# Reading a minibinder interface on tRNA pseudouridine synthase C

The surface this binder covers is made largely of loops, flanked by helices and a stretch of strand. It belongs to tRNA pseudouridine synthase C from Bacteroidota, and the sequence here may represent a single domain.

Target sequence: MCARVTSPAPKNSTEAGLQVLWADAHLLAVCKPAGMPVQPDPGGDPDLLTAVRTRHPGEAIGLPHRLDRPVSGVVLLARTAPALAALDRAFRERTVAKTYLAVVTGAVAGDLHLEHRLVHDARHRRARLAGDGILARIHVHPLHRGDRYTLVEVVPQGGAFHQIRAQLAAAGHAIKGDVKYGARRGERDRSIALHALRIALPHPFTGERLCVEAPLPGTPTWAPWRPASGA

Starting minibinder, 74 residues: SDLDLLDEDDSPFFMAQVLWAAMAEVKANAKSEELVEEAEEFMRKLNRVDFDDEDKARATFREYRKVAEEKMAR

A model of the two together, with the target as the first chain:
Amino acid sequence: MCARVTSPAPKNSTEAGLQVLWADAHLLAVCKPAGMPVQPDPGGDPDLLTAVRTRHPGEAIGLPHRLDRPVSGVVLLARTAPALAALDRAFRERTVAKTYLAVVTGAVAGDLHLEHRLVHDARHRRARLAGDGILARIHVHPLHRGDRYTLVEVVPQGGAFHQIRAQLAAAGHAIKGDVKYGARRGERDRSIALHALRIALPHPFTGERLCVEAPLPGTPTWAPWRPASGA
Amino acid sequence: SDLDLLDEDDSPFFMAQVLWAAMAEVKANAKSEELVEEAEEFMRKLNRVDFDDEDKARATFREYRKVAEEKMAR
Repeated sequence: MCARVTSPAPKNSTEAGLQVLWADAHLLAVCKPAGMPVQPDPGGDPDLLTAVRTRHPGEAIGLPHRLDRPVSGVVLLARTAPALAALDRAFRERTVAKTYLAVVTGAVAGDLHLEHRLVHDARHRRARLAGDGILARIHVHPLHRGDRYTLVEVVPQGGAFHQIRAQLAAAGHAIKGDVKYGARRGERDRSIALHALRIALPHPFTGERLCVEAPLPGTPTWAPWRPASGA
Repeated sequence: SDLDLLDEDDSPFFMAQVLWAAMAEVKANAKSEELVEEAEEFMRKLNRVDFDDEDKARATFREYRKVAEEKMAR
């Protein structure tokens, strides 16, 4: 948990319209809003990577991990090529701890430990369960039950394409708004209720534990689930 | 050079970003407008590669590495 970790960047700092969560000479962490592509796509909409690169001329801004377009939360960027290589290695070797919040369909009464084999169906741009797939695991912990939904904490092992979305849906708990994986309706803002809450890892150059949290979005999707003020 | 960070087994997405970073450095240090434009065009080409076919993307980026090395030497 990193609720007490102090970011070197001021809390109200922004870059390219993105809240800055952490910054030093090697790394930059920002909060991606739902609906923004993390990198360029054929649609041509403004994306996070290009926006940051434009504001950092002369820096080798790189993206060692991705969030899906409808997902919000922490995105960690490298400011140098050596930092990019170090972060890429950390993600590949699974030394990065990731914590998500999700609002899922139905009741989740206790912890779930979900294990599935997933393949990336590139033609349909989705994850699919298949016996020849890569082994994927998530731990799901219920935080607050609403009427038709449950707020859960999700801790994945690894980062397979659409892993959390596919695994929750396979367990009968599709993420609110995630029509690709079986939700009945999309959110009006085309988000899904999945938020990359926290990333923690050893800093690739200092070795000190780095822990970055993104606040929940101030949108109608998340409003019923935010903790009371003053927490 | 930063291109020395590339390994044959790296993901295409990582390879593309290292190549992009190399071209950003070329652009920042270029002594001619011609080289700036070449670096910018190369960066646009990197954004058009289809990452869904990983073997094809890797082959493309191995070839692009050679081009990047040539531009960095100028």

All structures and outcomes are computed rather than measured, so each verdict on binding is a prediction from a modeled interface. Every design makes one or more swaps in the best binder so far, called the reference.

## 1. Gln17Ser

Q: What does Gln17Ser do in the binder's first helix?

A: It ranks lower, so the start remains the reference. Neither binder can be placed reliably on the target, leaving no contacts to explain the difference.

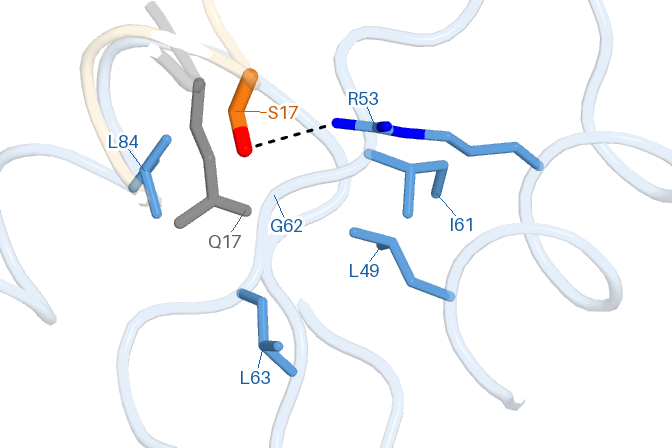
Gln17Ser, with the old side chain gray, the new one orange, and target residues including Arg53, Leu63 and Leu84 blue. Throughout, dashed lines are the polar contacts of just the one model drawn; the text follows the consensus of the predictions, so the two can differ.

## 2. Phe51Leu

Q: How does Phe51Leu, in a binder loop, compare?

A: It ranks far higher and becomes the reference. The binder now has a credible pose, yet its Leu51 only grazes target Gln39, too little to explain the gain.

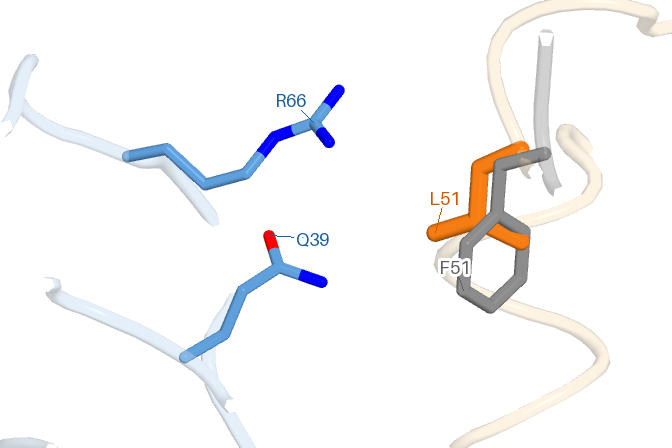
Phe51Leu beside target Gln39 and Arg66.

## 3. Trp20Phe

Q: What happens with a smaller aromatic in the first helix, Trp20Phe?

A: The swap is predicted to destabilize the complex. Binder Trp20 lies against target Arg53, and with phenylalanine the whole pose becomes uncertain. Tryptophan's broad, electron-rich rings may suit the flat, positive end of arginine better.

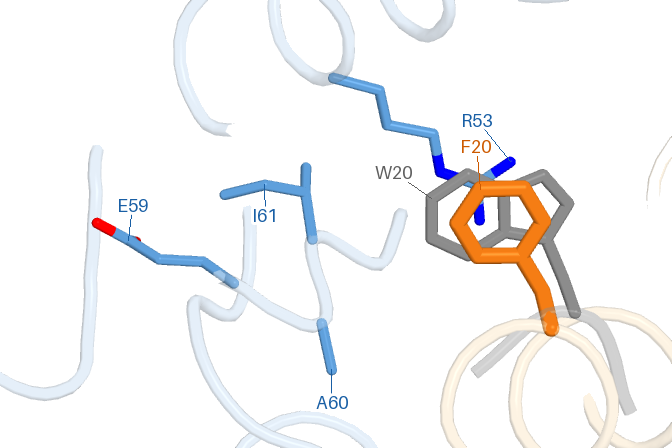
Trp20Phe with target Arg53, Glu59, Ala60 and Ile61.

## 4. Phe13Tyr, Gln17Trp, Asp52Leu

Q: Where do Phe13Tyr and Gln17Trp in the first helix, plus Asp52Leu in a loop, leave the design?

A: It ranks far lower. In the reference, binder Phe13 touches target Gln39, Leu63 and Arg66, while binder Asp52 meets target His120 and Ala122. Binder Gln17 fits against target Gly62, Leu63 and Leu84 and hydrogen-bonds to the Leu63 backbone.

The variant has no dependable pose. Tryptophan may be too bulky for the glutamine's niche, but any of the swaps could be responsible.

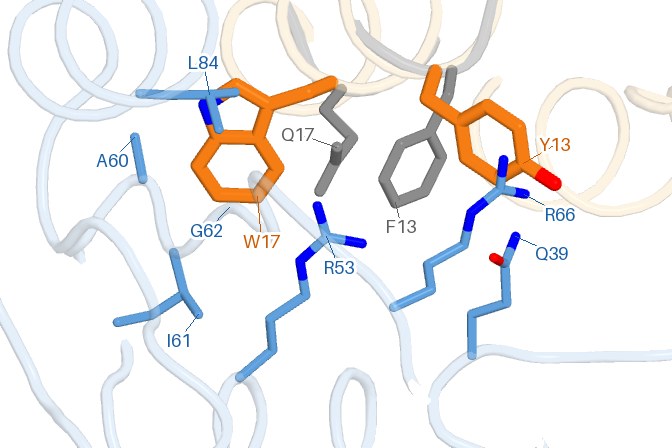
Gln17Trp and Phe13Tyr laid onto the reference pose, near target Gln39, Gly62, Arg66 and Leu84.

## 5. Ala24Val

Q: Farther along the first helix, what comes of Ala24Val?

A: It is predicted to stabilize the complex greatly, and joins Leu51 in the new reference. Binder Ala24 has no lasting target contact, whereas valine rests on target Gly58 and Glu59. Its branched side chain probably fills a gap that alanine cannot span.

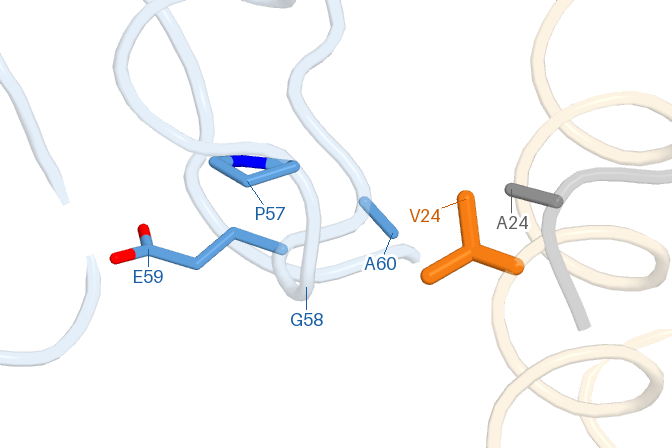
Ala24Val beside target Pro57, Gly58, Glu59 and Ala60.

## 6. Asp2Val, Phe13Leu, Ala16Gln

Q: What about Asp2Val in the opening loop, with Phe13Leu and Ala16Gln in the first helix?

A: This design ranks higher, and all three swaps pass into the reference. Binder Leu13 keeps phenylalanine's contacts with target Leu63 and Arg66 but trades target Gln39 for His65. Binder Gln16 hydrogen-bonds to that Gln39, where alanine had no steady partner. Binder Val2 only brushes target Ala81, on which aspartate rested.

Elsewhere, binder Gln17 gains a hydrogen bond to target Arg53, and binder Asn47 and Asp52 settle against target Pro40 and His120, respectively. Binder Leu5 leaves target Pro82. No single swap can take the credit.

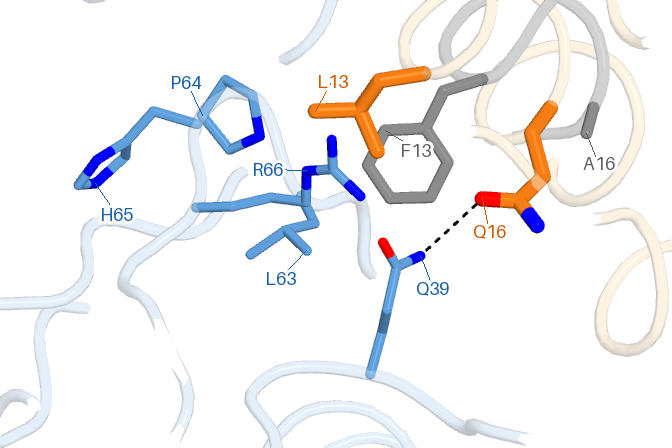
Phe13Leu and Ala16Gln with target Gln39, Leu63, His65 and Arg66.

## 7. Gln16Met, Leu51Arg, Asp53Gln

Q: How does Gln16Met fare alongside the loop swaps Leu51Arg and Asp53Gln?

A: Together they are predicted to destabilize the complex. Binder Met16 loses the hydrogen bond to target Gln39, which binder Arg51 merely skims, and binder Gln53 gives up a faint touch on target Ala122. Binder Leu13 also leaves target Leu63 and His65. These losses seem to outweigh a new salt bridge from binder Asp52 to target Arg66.

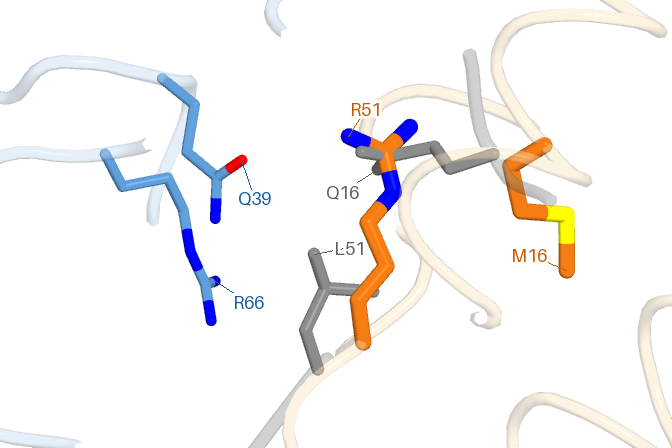
Leu51Arg and Gln16Met near target Gln39 and Arg66.

## 8. Asn47Val

Q: In the second helix, what is the effect of Asn47Val?

A: The ranking is about level, and the reference stays. Valine sits against target Pro40 as asparagine does, suggesting that this contact needs no amide.

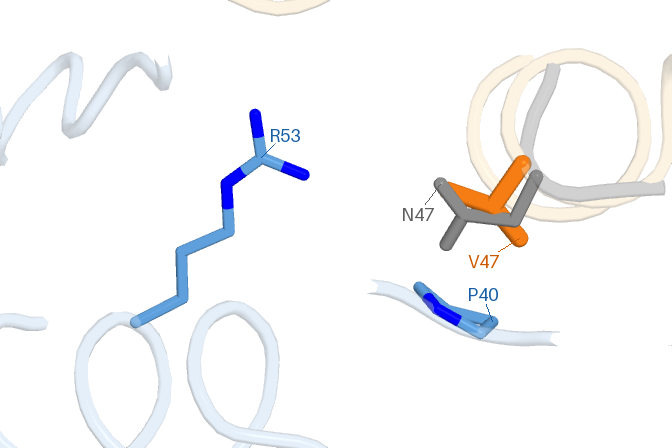
Asn47Val beside target Pro40 and Arg53.

## 9. Trp20Asp

Q: What if Trp20Asp puts an acid in the first helix?

A: The design ranks far lower. Aspartate could in principle pair with target Arg53, but it makes no steady contact, and tryptophan's packing is gone. Binder Gln17 loses its hydrogen bond to that arginine too. New polar contacts from binder Asp9, Asp10 and Ser11 to target Arg92 or Asp88 apparently cannot compensate.

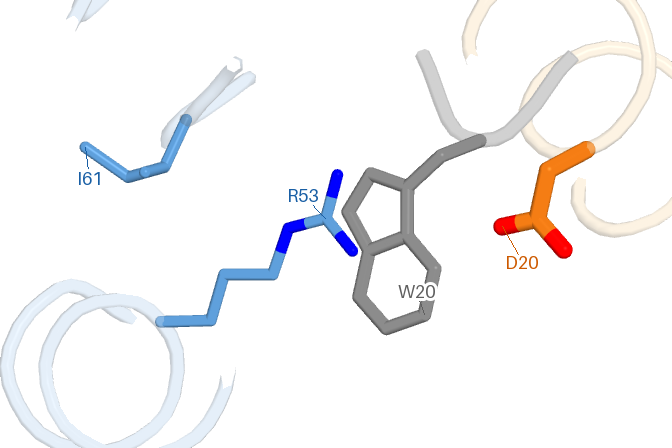
Trp20Asp with target Arg53 and Ile61.

## 10. Asn47Ile

Q: Where does Asn47Ile, a larger nonpolar swap in the second helix, rank?

A: It roughly ties with the reference and is not kept. Isoleucine meets the same target Pro40 as asparagine, and its extra bulk finds no new partner.

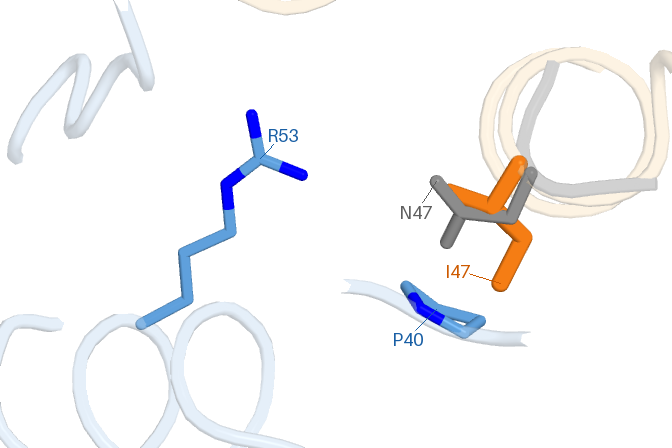
Asn47Ile beside target Pro40 and Arg53.

## 11. Gln16Ala, Trp20Gln, Leu51Gln

Q: What follows from the helix swaps Gln16Ala and Trp20Gln with the loop swap Leu51Gln?

A: They are predicted to destabilize the complex greatly. Binder Ala16 cannot hydrogen-bond to target Gln39, binder Gln20 loses the packing on target Arg53, and binder Val24 slips off target Gly58. Binder Gln51 remains as peripheral as leucine. The losses point to the first helix, though no swap is isolated.

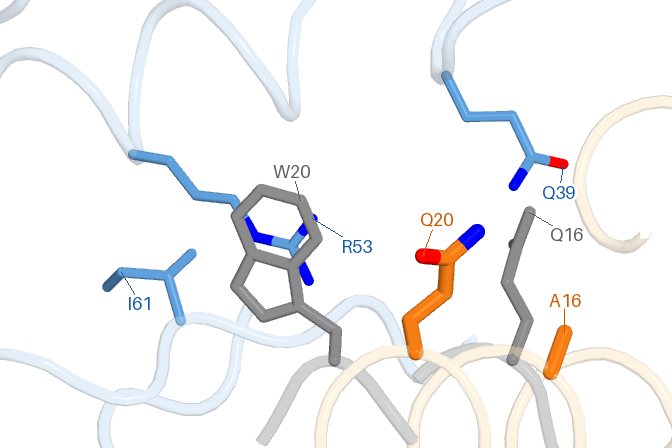
Trp20Gln and Gln16Ala with target Gln39, Arg53 and Ile61.

## 12. Leu3Phe, Asp9Asn, Asn47Asp

Q: Suppose Leu3Phe and Asp9Asn in the opening loop accompany Asn47Asp in the second helix. What then?

A: Predicted stability is essentially unchanged, so the reference stands. Binder positions 3 and 9 have no steady target contact before or after. Binder Asp47 keeps target Pro40 and adds a salt bridge to target Arg53. Such a bridge may barely repay the cost of taking water away from its charges.

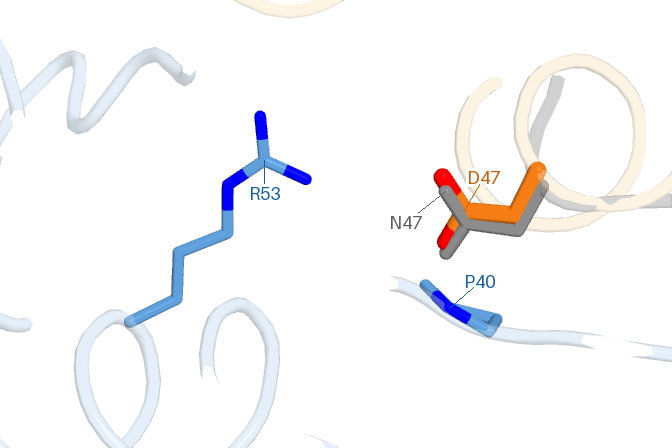
Asn47Asp beside target Pro40 and Arg53.

## 13. Val24Glu

Q: How does the complex respond to Val24Glu in the first helix?

A: A large destabilization is predicted. Valine's packing on target Gly58 and Glu59 disappears, perhaps because the new glutamate prefers water and is repelled by Glu59. Binder Asp52 also loses target Ala122 and its salt bridge to target Arg125.

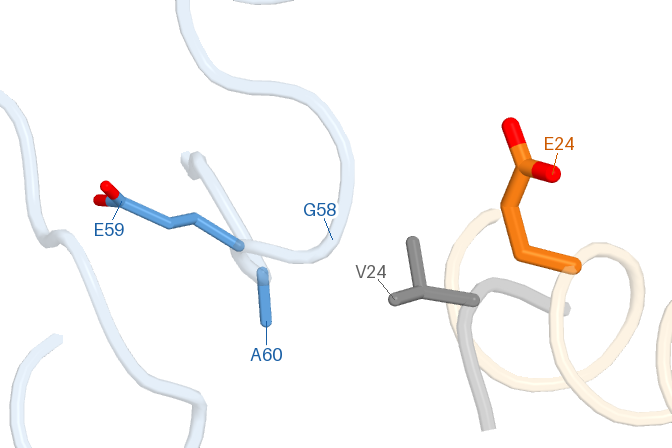
Val24Glu with target Gly58, Glu59 and Ala60.

## 14. Leu5Phe

Q: What does Leu5Phe do in the opening loop?

A: It ranks about the same, and leucine stays. Both side chains lie on target Ala81 and Ala85, and phenylalanine also reaches target Pro82. The added contact brings no clear predicted benefit.

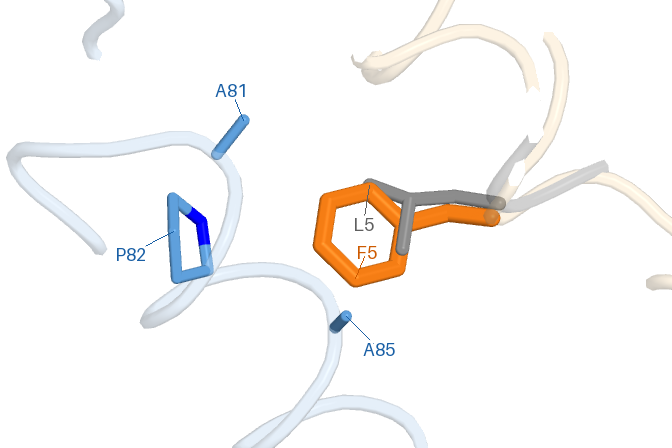
Leu5Phe with target Ala81, Pro82 and Ala85.

## 15. Phe14Leu, Gln16Ser, Trp20Tyr

Q: How do Phe14Leu, Gln16Ser and Trp20Tyr fare together in the first helix?

A: They rank far lower. Binder Leu14 keeps target Leu84 and Asp88 but loses Ala85, binder Ser16 lacks the bond to target Gln39, and binder Leu13 leaves target Leu63 and His65. Binder Tyr20 still lies on target Arg53, so keeping an aromatic contact there appears insufficient by itself.

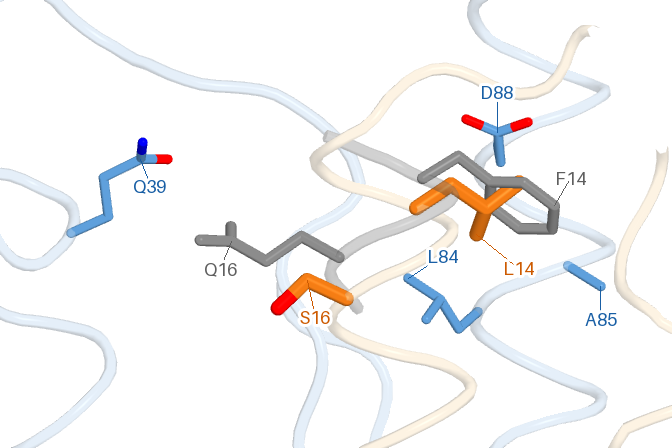
Phe14Leu and Gln16Ser with target Gln39, Leu84, Ala85 and Asp88.

## 16. Trp20Gly, Val24Arg, Asn47Gln

Q: What happens when Trp20Gly, Val24Arg and Asn47Gln alter the first and second helices at once?

A: This design ranks far lower. Binder Gly20 has no side chain to cover target Arg53, while binder Arg24 abandons target Gly58 and Glu59 and brings a like charge near that arginine. Binder Gln47 scarcely reaches target Pro40, and the pose shifts. Lost packing and repulsion probably both contribute.

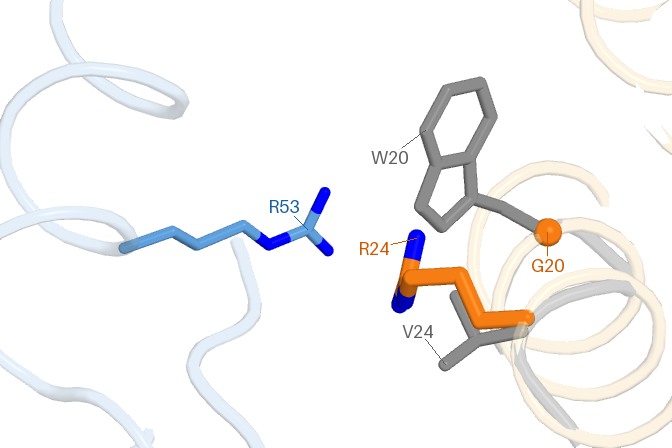
Val24Arg and Trp20Gly near target Arg53, with the old binder laid onto the new pose.

## 17. Leu13Lys

Q: What comes of Leu13Lys, a positive charge early in the first helix?

A: It is predicted to destabilize the complex. Leucine nestles against target Leu63, His65 and Arg66, whereas lysine only brushes target Gln39 and Leu49. The hydrogen bonds from binder Gln16 to target Gln39 and from binder Gln17 to target Arg53 also vanish. Lysine seems poorly suited to a partly nonpolar patch beside an arginine.

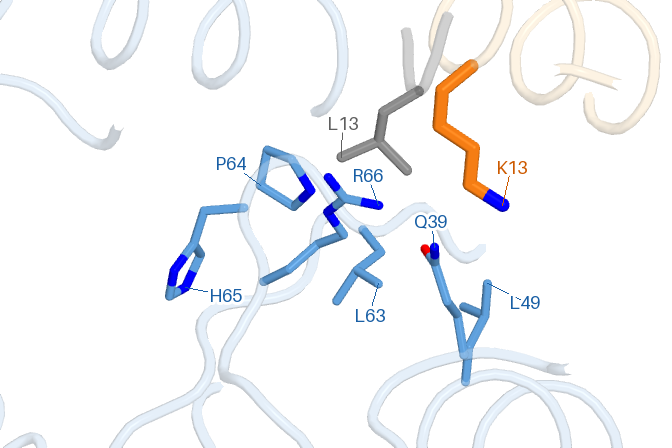
Leu13Lys with target Gln39, Leu49, Leu63, His65 and Arg66.

## 18. Phe14Tyr, Gln16Leu, Gln17Met

Q: Where do the first-helix swaps Phe14Tyr, Gln16Leu and Gln17Met place the design?

A: It ranks far below the reference. There, binder Phe14 covers target Leu84, Ala85 and Asp88, and both binder glutamines make hydrogen bonds. The variant cannot be placed reliably. Removing the amides is a plausible cause, though tyrosine's added hydroxyl may matter too.

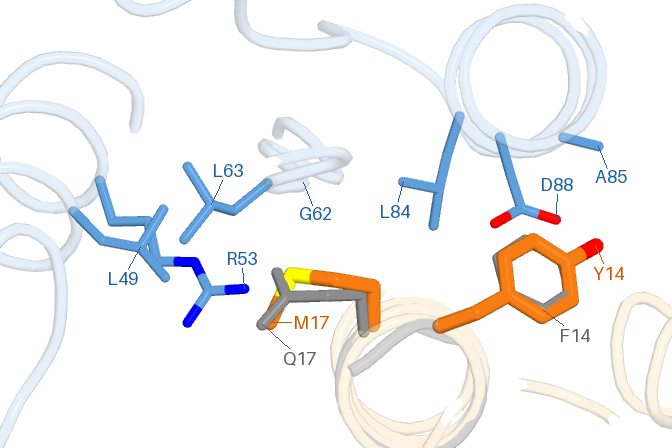
Gln17Met and Phe14Tyr laid onto the reference pose, near target Arg53, Leu63, Leu84 and Asp88.

## What this target wants

Design 6 is the overall best, carrying Asp2Val, Phe13Leu, Ala16Gln, Ala24Val and Phe51Leu. It ranks far above the start, and its interface is predicted with confidence.

Its sequence: SVLDLLDEDDSPLFMQQVLWAAMVEVKANAKSEELVEEAEEFMRKLNRVDLDDEDKARATFREYRKVAEEKMAR

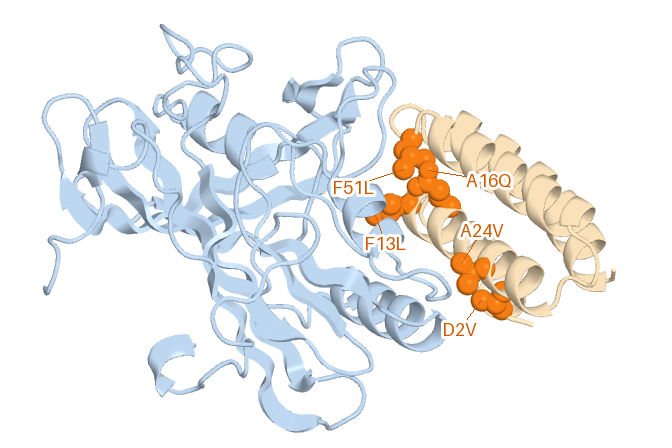
The whole final complex, with the target pale blue, the binder pale orange, and side chains that differ from the start as orange spheres.

The predictions favor an interface carried by the binder's first helix. Single swaps support a broad aromatic, Trp20, on target Arg53; a compact nonpolar Val24 on target Gly58 and Glu59; and a hydrophobic Leu13 on target Leu63, His65 and Arg66. They also favor glutamine over serine at binder position 17, where the amide bonds to target Arg53 and the Leu63 backbone. Binder Phe14 and Gln16 appear to add useful packing and hydrogen bonding, but change only in combinations.

Beyond that helix, binder Asp50 and Asp52 form modeled salt bridges with target Arg125, and leucine is strongly preferred to phenylalanine at binder position 51 for unclear reasons. Binder position 5 accepts leucine or phenylalanine, and 47 tolerates several side chains. The predictions argue against shrinking binder Trp20, placing lysine at 13 or a charge at 24, and removing the amides at 16 and 17.